# Reshaping a nanobody against a DUF2218 domain-containing protein

The target is a DUF2218 domain-containing protein.

Target sequence: METNVLTAEATVATANASKIMKWLCGHFKMKVPAEYNDVSGHVNFPFGVCTMTATDTALLIRVQAPDAESFERVKLVVSDHLERFGRKEALTVVWQN

Starting nanobody, numbered sequentially along the chain: EVQLLESGGGLVQPGGSLRLSCAASGRSFSYLAIGWFRQAPGKGREFVATISSNGDTTYYGDSVKGRFTISRDNSKNTAYLQMNSLRAEDTAVYYCAADLIDAESLRHPDWVDYWGQGTQVTVSS

In silico complex, binder last:
């Protein structure tokens, strides 16, 4: 049996990685299952999974999804929210497959 | 980023009808849950109706159930609120709302990702 899991990663340079991650995960937790602390986050969307690691200099993001439509959706949800929460720093997300 | 623009508000007599439109600009309308909230003077924003991204699931606030119908046309990036049998208590600014996650959370204003600017509906004799 073959499972088609699509994945992508992004590194967002910021000195406020933990703060931004906690804002994102806190917001997502109102809507979907999420767990997080000062250094890591895990969010279970209906269409995919997002994991995050906060370092002193960057927020490291990984997403995965079972099909192409879900994959585009999870990337959009994460990047849209991150860029809005990071607007003061003009943060952008660039996905690497 | 999504921008939402409401239209179709106005003055109508009790028992009348109005149809509100919410046009979305930007990509990804087909992923958005769309909802309507309203705010009467001196009150908070009250949930009116919501429709899932694919159009299959709708919810209505108790005060409008049976009188209002939410719909969407994804080919036009537009959602609609048909308001029938209008009453004075329906007078409010009506706001279009959108949510990217579509996990049935768009019934509370704190969970809205994007708001429109609002359109006034006034029901008066």
């Amino acid at each position: 049996m073959e499972t088609n899991v699509l994945t992508a990663e992004a590194t967002v340079a910021t000195a406020n990685a933990s703060k931004i991650m906690k804002w994102l995960c806190g917001h997502f937790k109102m809507k979907v299952p999420a767990e997080y602390n000062d250094v890591s986050g895990h969010v279970n969307f209906p269409f995919g999974v997002c994991t995050m690691t906060a370092t002193d200099t960057a927020l490291l993001i990984r997403v995965q999804a079972p099909d192409a439509e879900s994959f585009e959706r999870v990337k959009l949800v994460v990047s849209d929210h991150l860029e809005r929460f990071g607007r003061k720093e003009a943060l952008t997300v660039v996905w690497q497959n | 980023e999504v921008q939402l623009l409401e239209s179709g508000g106005g003055l109508v007599q009790p028992g009348g009808s109005l149809r509100l439109s919410c046009a979305a600009s930007g990509r990804s309308f087909s992923y958005l849950a769309i909802g309507w909230f309203r705010q009467a003077p001196g009150k908070g924003r009250e949930f009116v109706a919501t429709i899932s991204s694919n159009g299959d699931t709708t919810y209505y606030g108790d005060s409008v159930k049976g009188r209002f119908t939410i719909s969407r046309d994804n080919s036009k990036n537009t959602a609609y609120l048909q308001m029938n049998s209008l009453r004075a208590e329906d007078t409010a600014v009506y706001y279009c709302a959108a949510d990217l996650i579509d996990a049935e959370s768009l019934r509370h204003p704190d969970w809205v990702d994007y708001w429109g600017q609002g359109t006034q509906v006034t029901v008066s004799s």

Every structure and outcome here comes from comparing computed models, not from measurement.

## The CDR3 loop and the target's helices

The binder's D113 forms salt bridges with target K31 and R84 and hydrogen bonds with target H27 and H81. Suppose it takes the mutation D113S: is that an upgrade? No, a predicted downgrade. The candidate cannot be placed reliably, probably because a short, neutral serine cannot replace a carboxylate among basic residues.

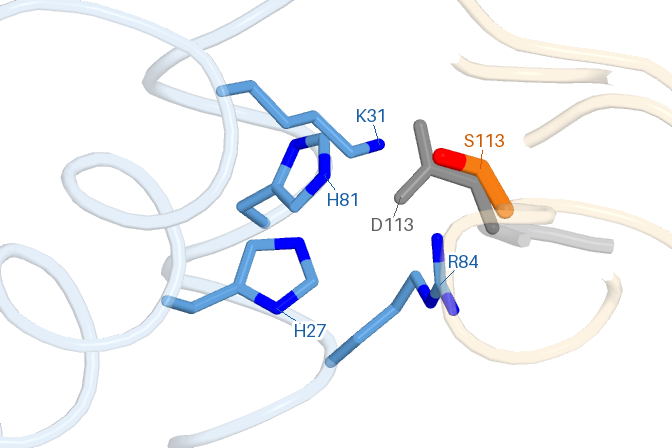
D113S beside target H27, K31, H81 and R84, with the old side chain gray, the new one orange and target residues blue. Each close-up shows one of several predicted models, with close polar atoms joined by dashes; the description keeps to bonds found in a majority of the models.

The binder's D102 forms a salt bridge with target R73. Where does D102Y stand relative to the parent sequence? About level in predicted binding, so it is not kept. Tyrosine rests against target K31 and hydrogen-bonds to its backbone, while the backbone of binder L100 bonds to R73. These gains may offset the lost charge pair.

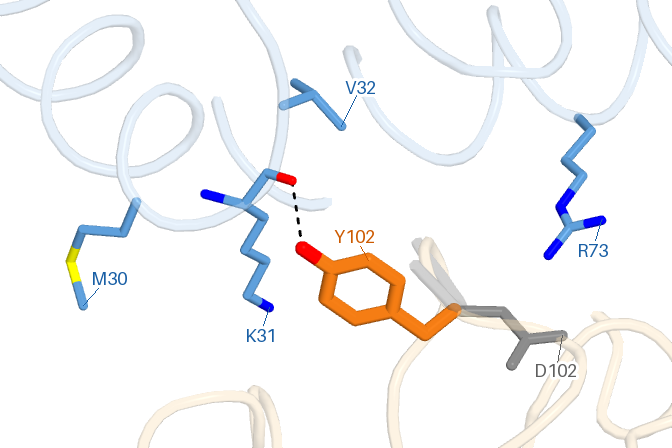
D102Y with target M30, K31, V32 and R73.

The binder's L100 lies against target V77, D80 and H81. How would binding shift with L100V? It is predicted to weaken, and no dependable pose emerges. Valine, shorter and branched nearer the backbone, may fit this helix surface less well.

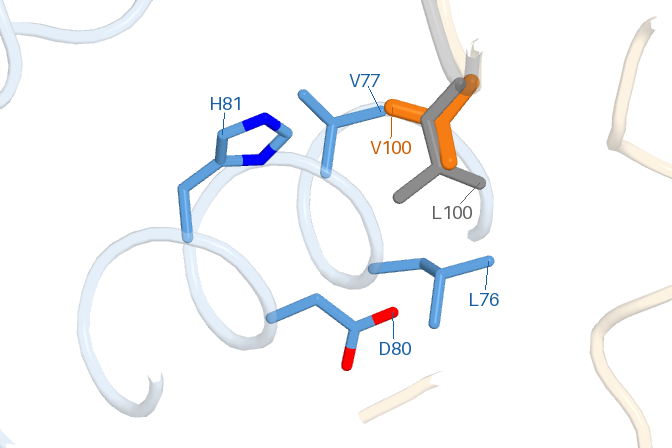
L100V with target L76, V77, D80 and H81.

## CDR1 and its CDR3 neighbors

Binder S28 grazes target L76, and binder D99 forms a salt bridge with target K31. What is S28G + D99K likely to do? Greatly diminish predicted binding, leaving the pose uncertain. Repulsion between two lysines is a plausible cause, though the glycine may contribute.

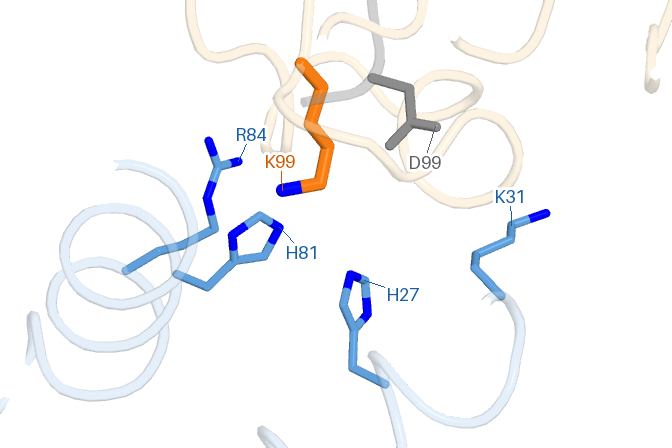
D99K with target H27, K31, H81 and R84.

Binder Y31 rests on target R73 and L76, its backbone bonding to R73, while binder L100 meets target V77, D80 and H81. Briefly, what does Y31R + L100Y do? It impairs modelled binding. With no trustworthy pose, either an arginine near R73 or a bulky ring at position 100 could be responsible.

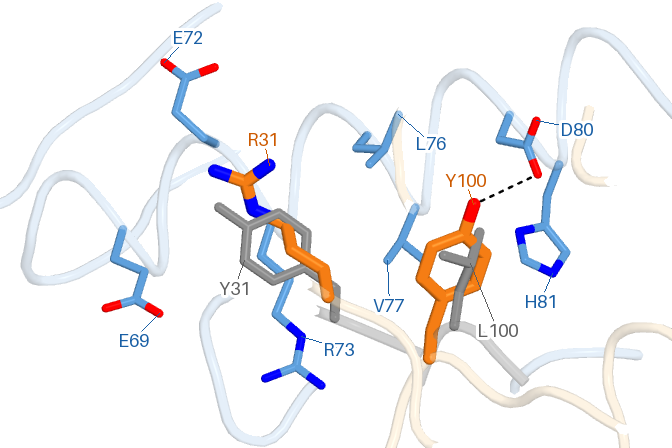
Y31R + L100Y with target E69, E72, R73, L76, V77, D80 and H81.

Y31L alone replaces that ring on target R73 and L76. Good idea or bad? Bad by the prediction: binding drops and the placement is unclear. Leucine is hydrophobic too, so the flat aromatic shape may be what matters.

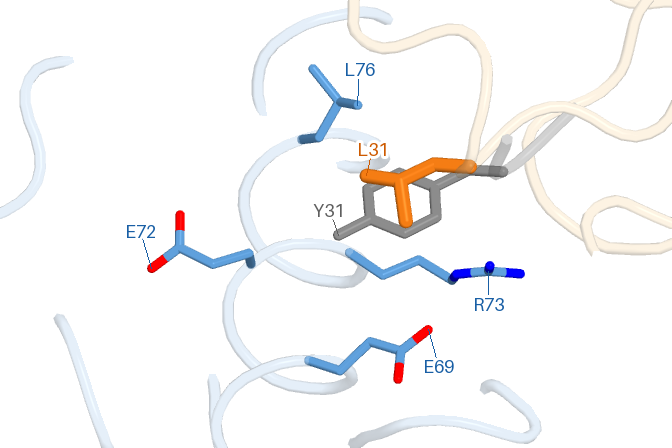
Y31L with target E69, E72, R73 and L76.

## Around target K31 and H81

Binder S105 touches target K31. Binder W111 covers target M30 and K31, and its backbone bonds to K31. Would swapping in S105D + W111K be an upgrade? Yes, a predicted upgrade, and this becomes the parent sequence.

D105 still touches K31, and K111 keeps the backbone bond without the tryptophan's packing. Elsewhere, binder R27 gains a salt bridge with target D80 and contact with L76, while binder Y31 loses its backbone bond to target R73. The indole seems dispensable, but neither mutation can be credited alone.

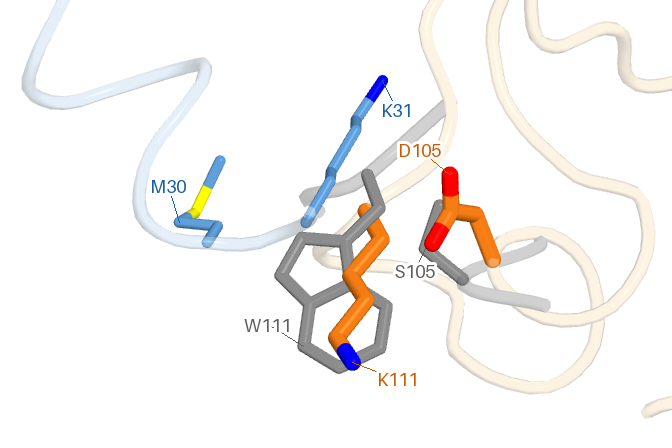
S105D + W111K with target M30 and K31.

Binder Y31 still leans on target R73 and L76. Binder I101 nestles among target F28, K31, F45 and V77, with its backbone bonded to R73. Where does Y31S + I101M stand against the parent sequence? Far behind in predicted binding, with no settled pose. Losing the ring and putting a flexible chain into a largely hydrophobic pocket may both cost packing.

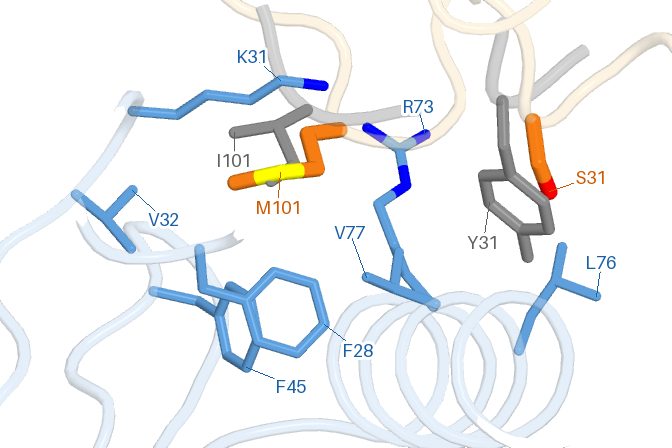
Y31S + I101M with target F28, K31, V32, F45, R73, L76 and V77.

Binder S53, in CDR2, only brushes target R73, whereas binder D113 bonds to target H27, H81 and K31. How would binding shift with S53Q + D113N? It is expected to weaken sharply, and the model cannot position the candidate with confidence. Asparagine keeps aspartate's shape without its charge, which suggests, as D113S does, that the charge matters, although S53Q is not tested separately.

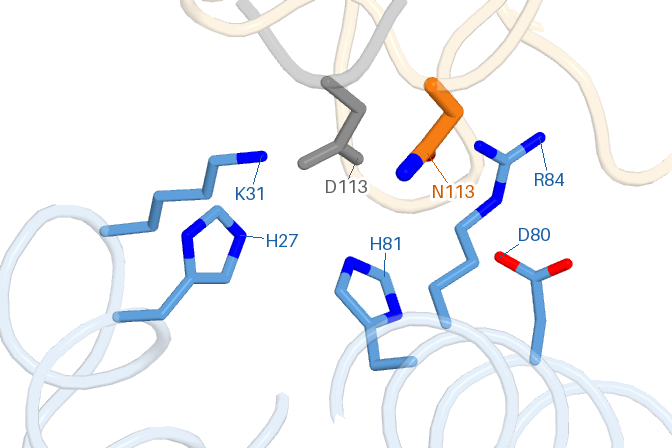
D113N with target H27, K31, D80, H81 and R84.

Binder S28 now has no stable partner, L100 sits on target V77, D80 and H81, and D113 holds target H27, K31 and H81. What is S28L + L100Y + D113Y likely to do? Diminish computed binding severely. No reliable structure shows why, but two large rings could crowd the area around H81, and the acid is gone again.

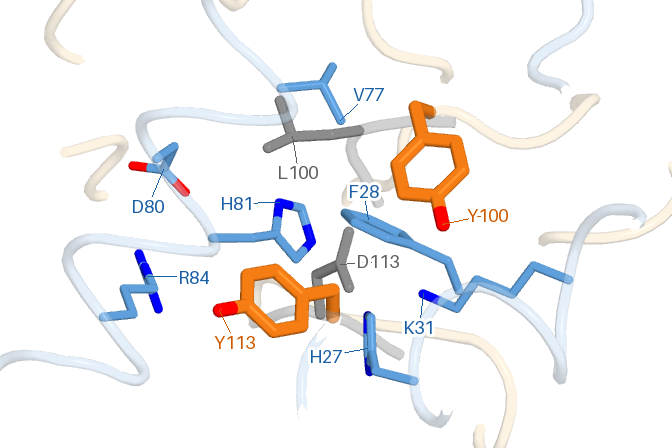
L100Y + D113Y with target H27, F28, K31, V77, D80, H81 and R84.

Binder D99 and D113 both pair with target K31, and binder Y114 lies against target D80 and R84, hydrogen-bonding to each. In brief, what of D99L + D113V + Y114F? It badly impairs predicted binding and leaves the pose unresolved. Removing both carboxylates and a hydroxyl probably deprives this charged patch of its partners.

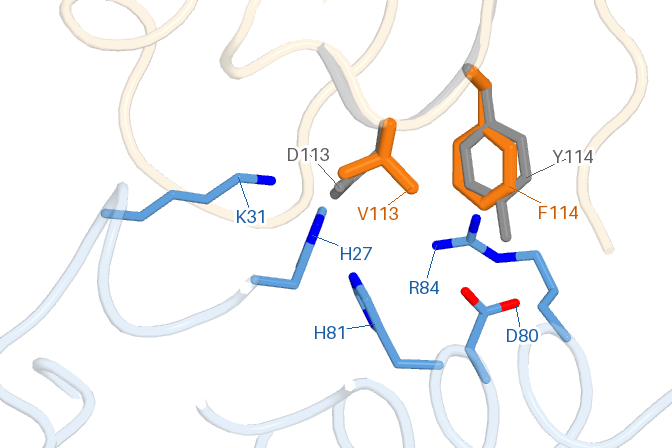
D113V + Y114F, laid onto the earlier design's pose, with target H27, K31, D80, H81 and R84.

## Along the target helix from E69 to R84

Y31F removes the hydroxyl from the binder's ring on target R73 and L76. Good idea or bad? Good: predicted affinity rises, and the mutation is carried forward. F31 keeps both contacts and adds target E69 and E72. Given the result with leucine, the site seems to favor an aromatic ring, which may settle more snugly without a polar tip.

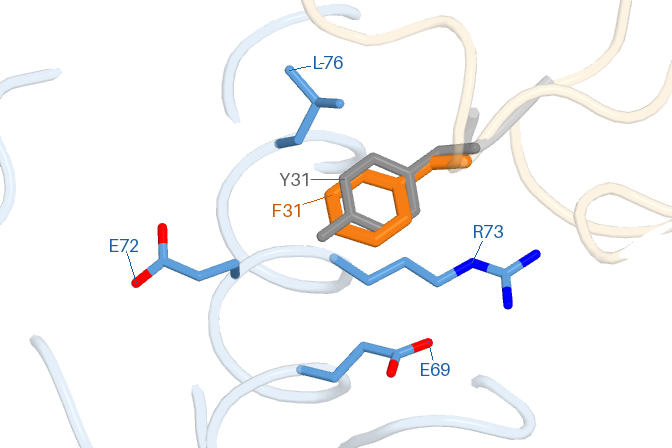
Y31F with target E69, E72, R73 and L76.

Binder D99 pairs with target K31, I101 occupies the pocket by target F28 and F45, and D110 skims target M30. Suppose the binder takes D99E + I101Y + D110Y: an upgrade? No, a steep predicted downgrade, without a credible pose. Tyrosine may overfill the pocket, or the longer acid may misalign the salt bridge.

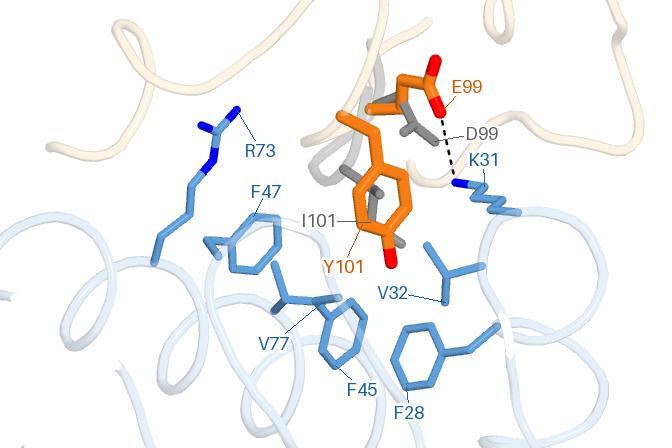
D99E + I101Y with target F28, K31, V32, F45, F47, R73 and V77.

Binder Y114 hydrogen-bonds to target D80 and R84 and leans on the latter. Where does Y114P stand relative to the parent sequence? Far behind in modelled binding, its placement in doubt. Proline offers neither the aromatic surface nor the hydroxyl, and may distort the base of CDR3.

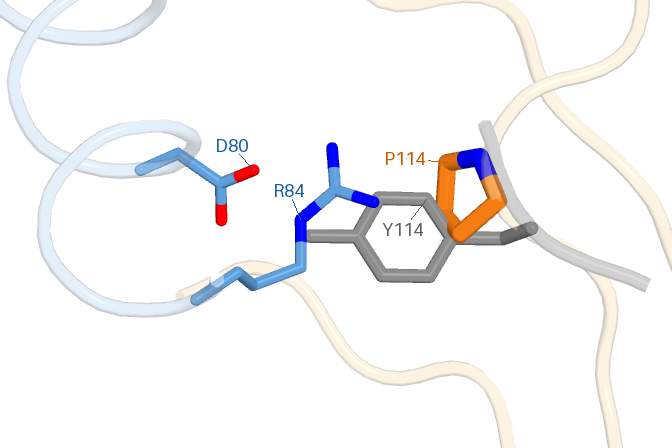
Y114P with target D80 and R84.

D99P + L100W + Y114E replaces the binder's acid facing target K31, its leucine on target V77, D80 and H81, and its tyrosine by target D80 and R84. How would binding shift? It is predicted to weaken greatly. No pose is convincing, but a lost salt bridge, crowding and repulsion from D80 are all possible causes.

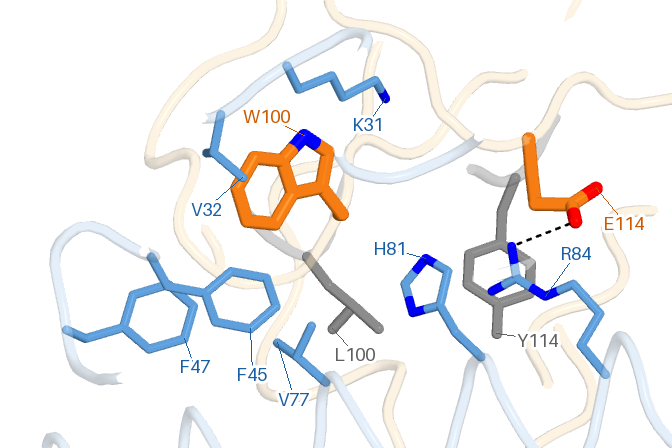
L100W + Y114E with target K31, V32, F45, F47, V77, H81 and R84.

L100S + I101V + Y114W changes that same leucine and tyrosine, along with the isoleucine among target F28, K31, F45 and V77. What is it likely to do? Enhance predicted binding, making this candidate the parent sequence.

S100 touches target V77, V101 meets target K31, V32, F45 and P46, and both bond to target R73 through their backbones. W114 lies on target D80 and H81. Binder S28 and F31 gain hydrogen bonds to target D80 and R73 respectively, although binder D113 loses a salt bridge with target R84. Tryptophan may take over the surface that leucine vacates, so the mutations could depend on one another.

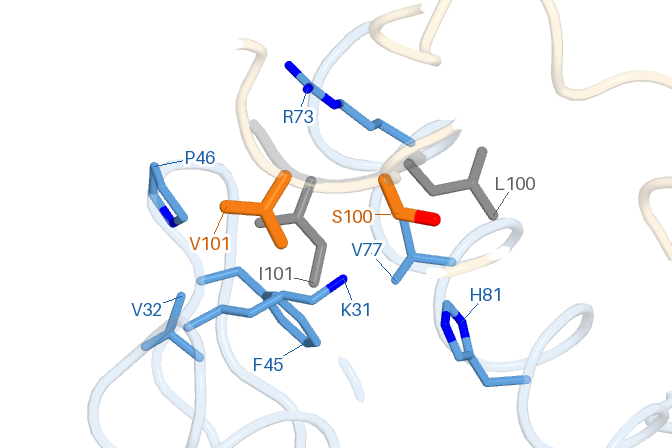
L100S + I101V with target K31, V32, F45, P46, R73, V77 and H81.

## The middle of CDR3

Binder S100 touches target V77 and bonds through its backbone to R73, while binder D110 hardly reaches target M30. Briefly, what does S100A + D110W do? It impairs predicted binding. A100 keeps V77 but loses the bond, W110 still only grazes M30, and binder V101 loses target V32 and P46. Serine may help shape the loop, though the paired mutations leave that uncertain.

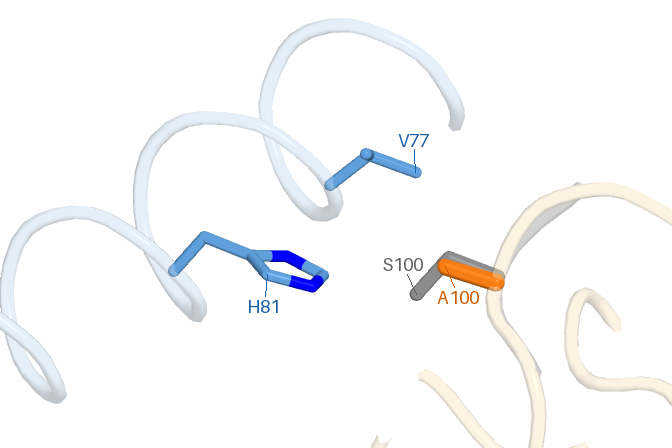
S100A with target V77 and H81.

Binder E104 has no lasting contact with the target. Is E104G a good idea or a bad one? Neither, really: computed binding holds about steady, and the parent sequence stays. Glycine finds no partner either, which probably explains the indifference, although binder E1 now touches target R84.

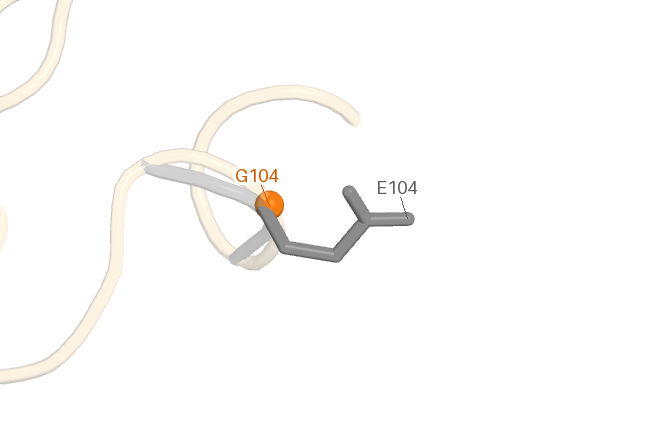
E104G, with no target residue close enough to draw.

In the current parent sequence, binder D102 no longer holds target R73 or any other steady partner. Would swapping in D102E be an upgrade? Yes, a large predicted upgrade, and it is kept. E102 forms a salt bridge with R73, probably because the extra methylene supplies the reach.

Binder V101 also trades target V32 for F28, binder K111 bonds to the backbone of target M30, and binder E1 touches target R84. Binder S100 loses its backbone bond to R73, and D99 its packing against target K31, so the gain may reflect a wider adjustment of the loop.

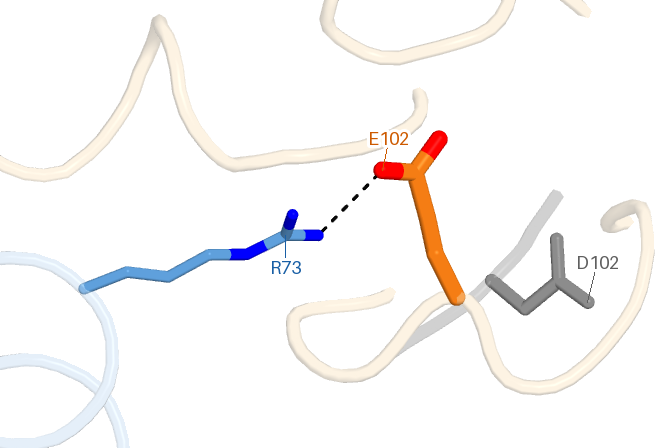
D102E with target R73.

## The interface as a whole

The best design carries Y31F + L100S + I101V + D102E + S105D + W111K + Y114W. It is predicted to bind far better than the starting nanobody, with a confidently modelled interface.

Final sequence: EVQLLESGGGLVQPGGSLRLSCAASGRSFSFLAIGWFRQAPGKGREFVATISSNGDTTYYGDSVKGRFTISRDNSKNTAYLQMNSLRAEDTAVYYCAADSVEAEDLRHPDKVDWWGQGTQVTVSS

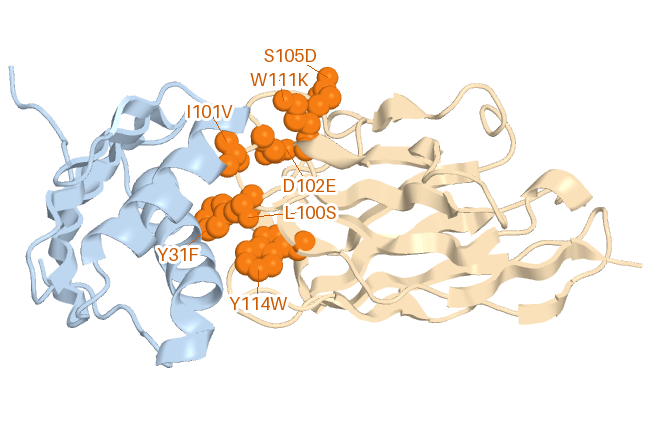
The whole final complex, with the target pale blue, the binder pale orange and side chains that differ from the start as orange spheres.

The predictions favor acids facing the target's basic residues: binder D99 and D113 at target K31, and the longer E102 at target R73. They favor aromatic rings along the helix, with binder F31 over target E69, E72, R73 and L76, and binder W114 over target D80, H81 and R84. Alongside that tryptophan, they favor a small serine at binder position 100 and a compact hydrophobic valine at 101, next to target F28 and F45. Binder D105 and K111 help as a pair near target K31, while position 104 appears to matter little.

The predictions argue against removing the charge at binder position 113, giving up the ring at 31 or placing proline at 114. Replacing D99 and putting large rings at 100 or 101 also look unfavorable, though that evidence comes only from candidates with several mutations.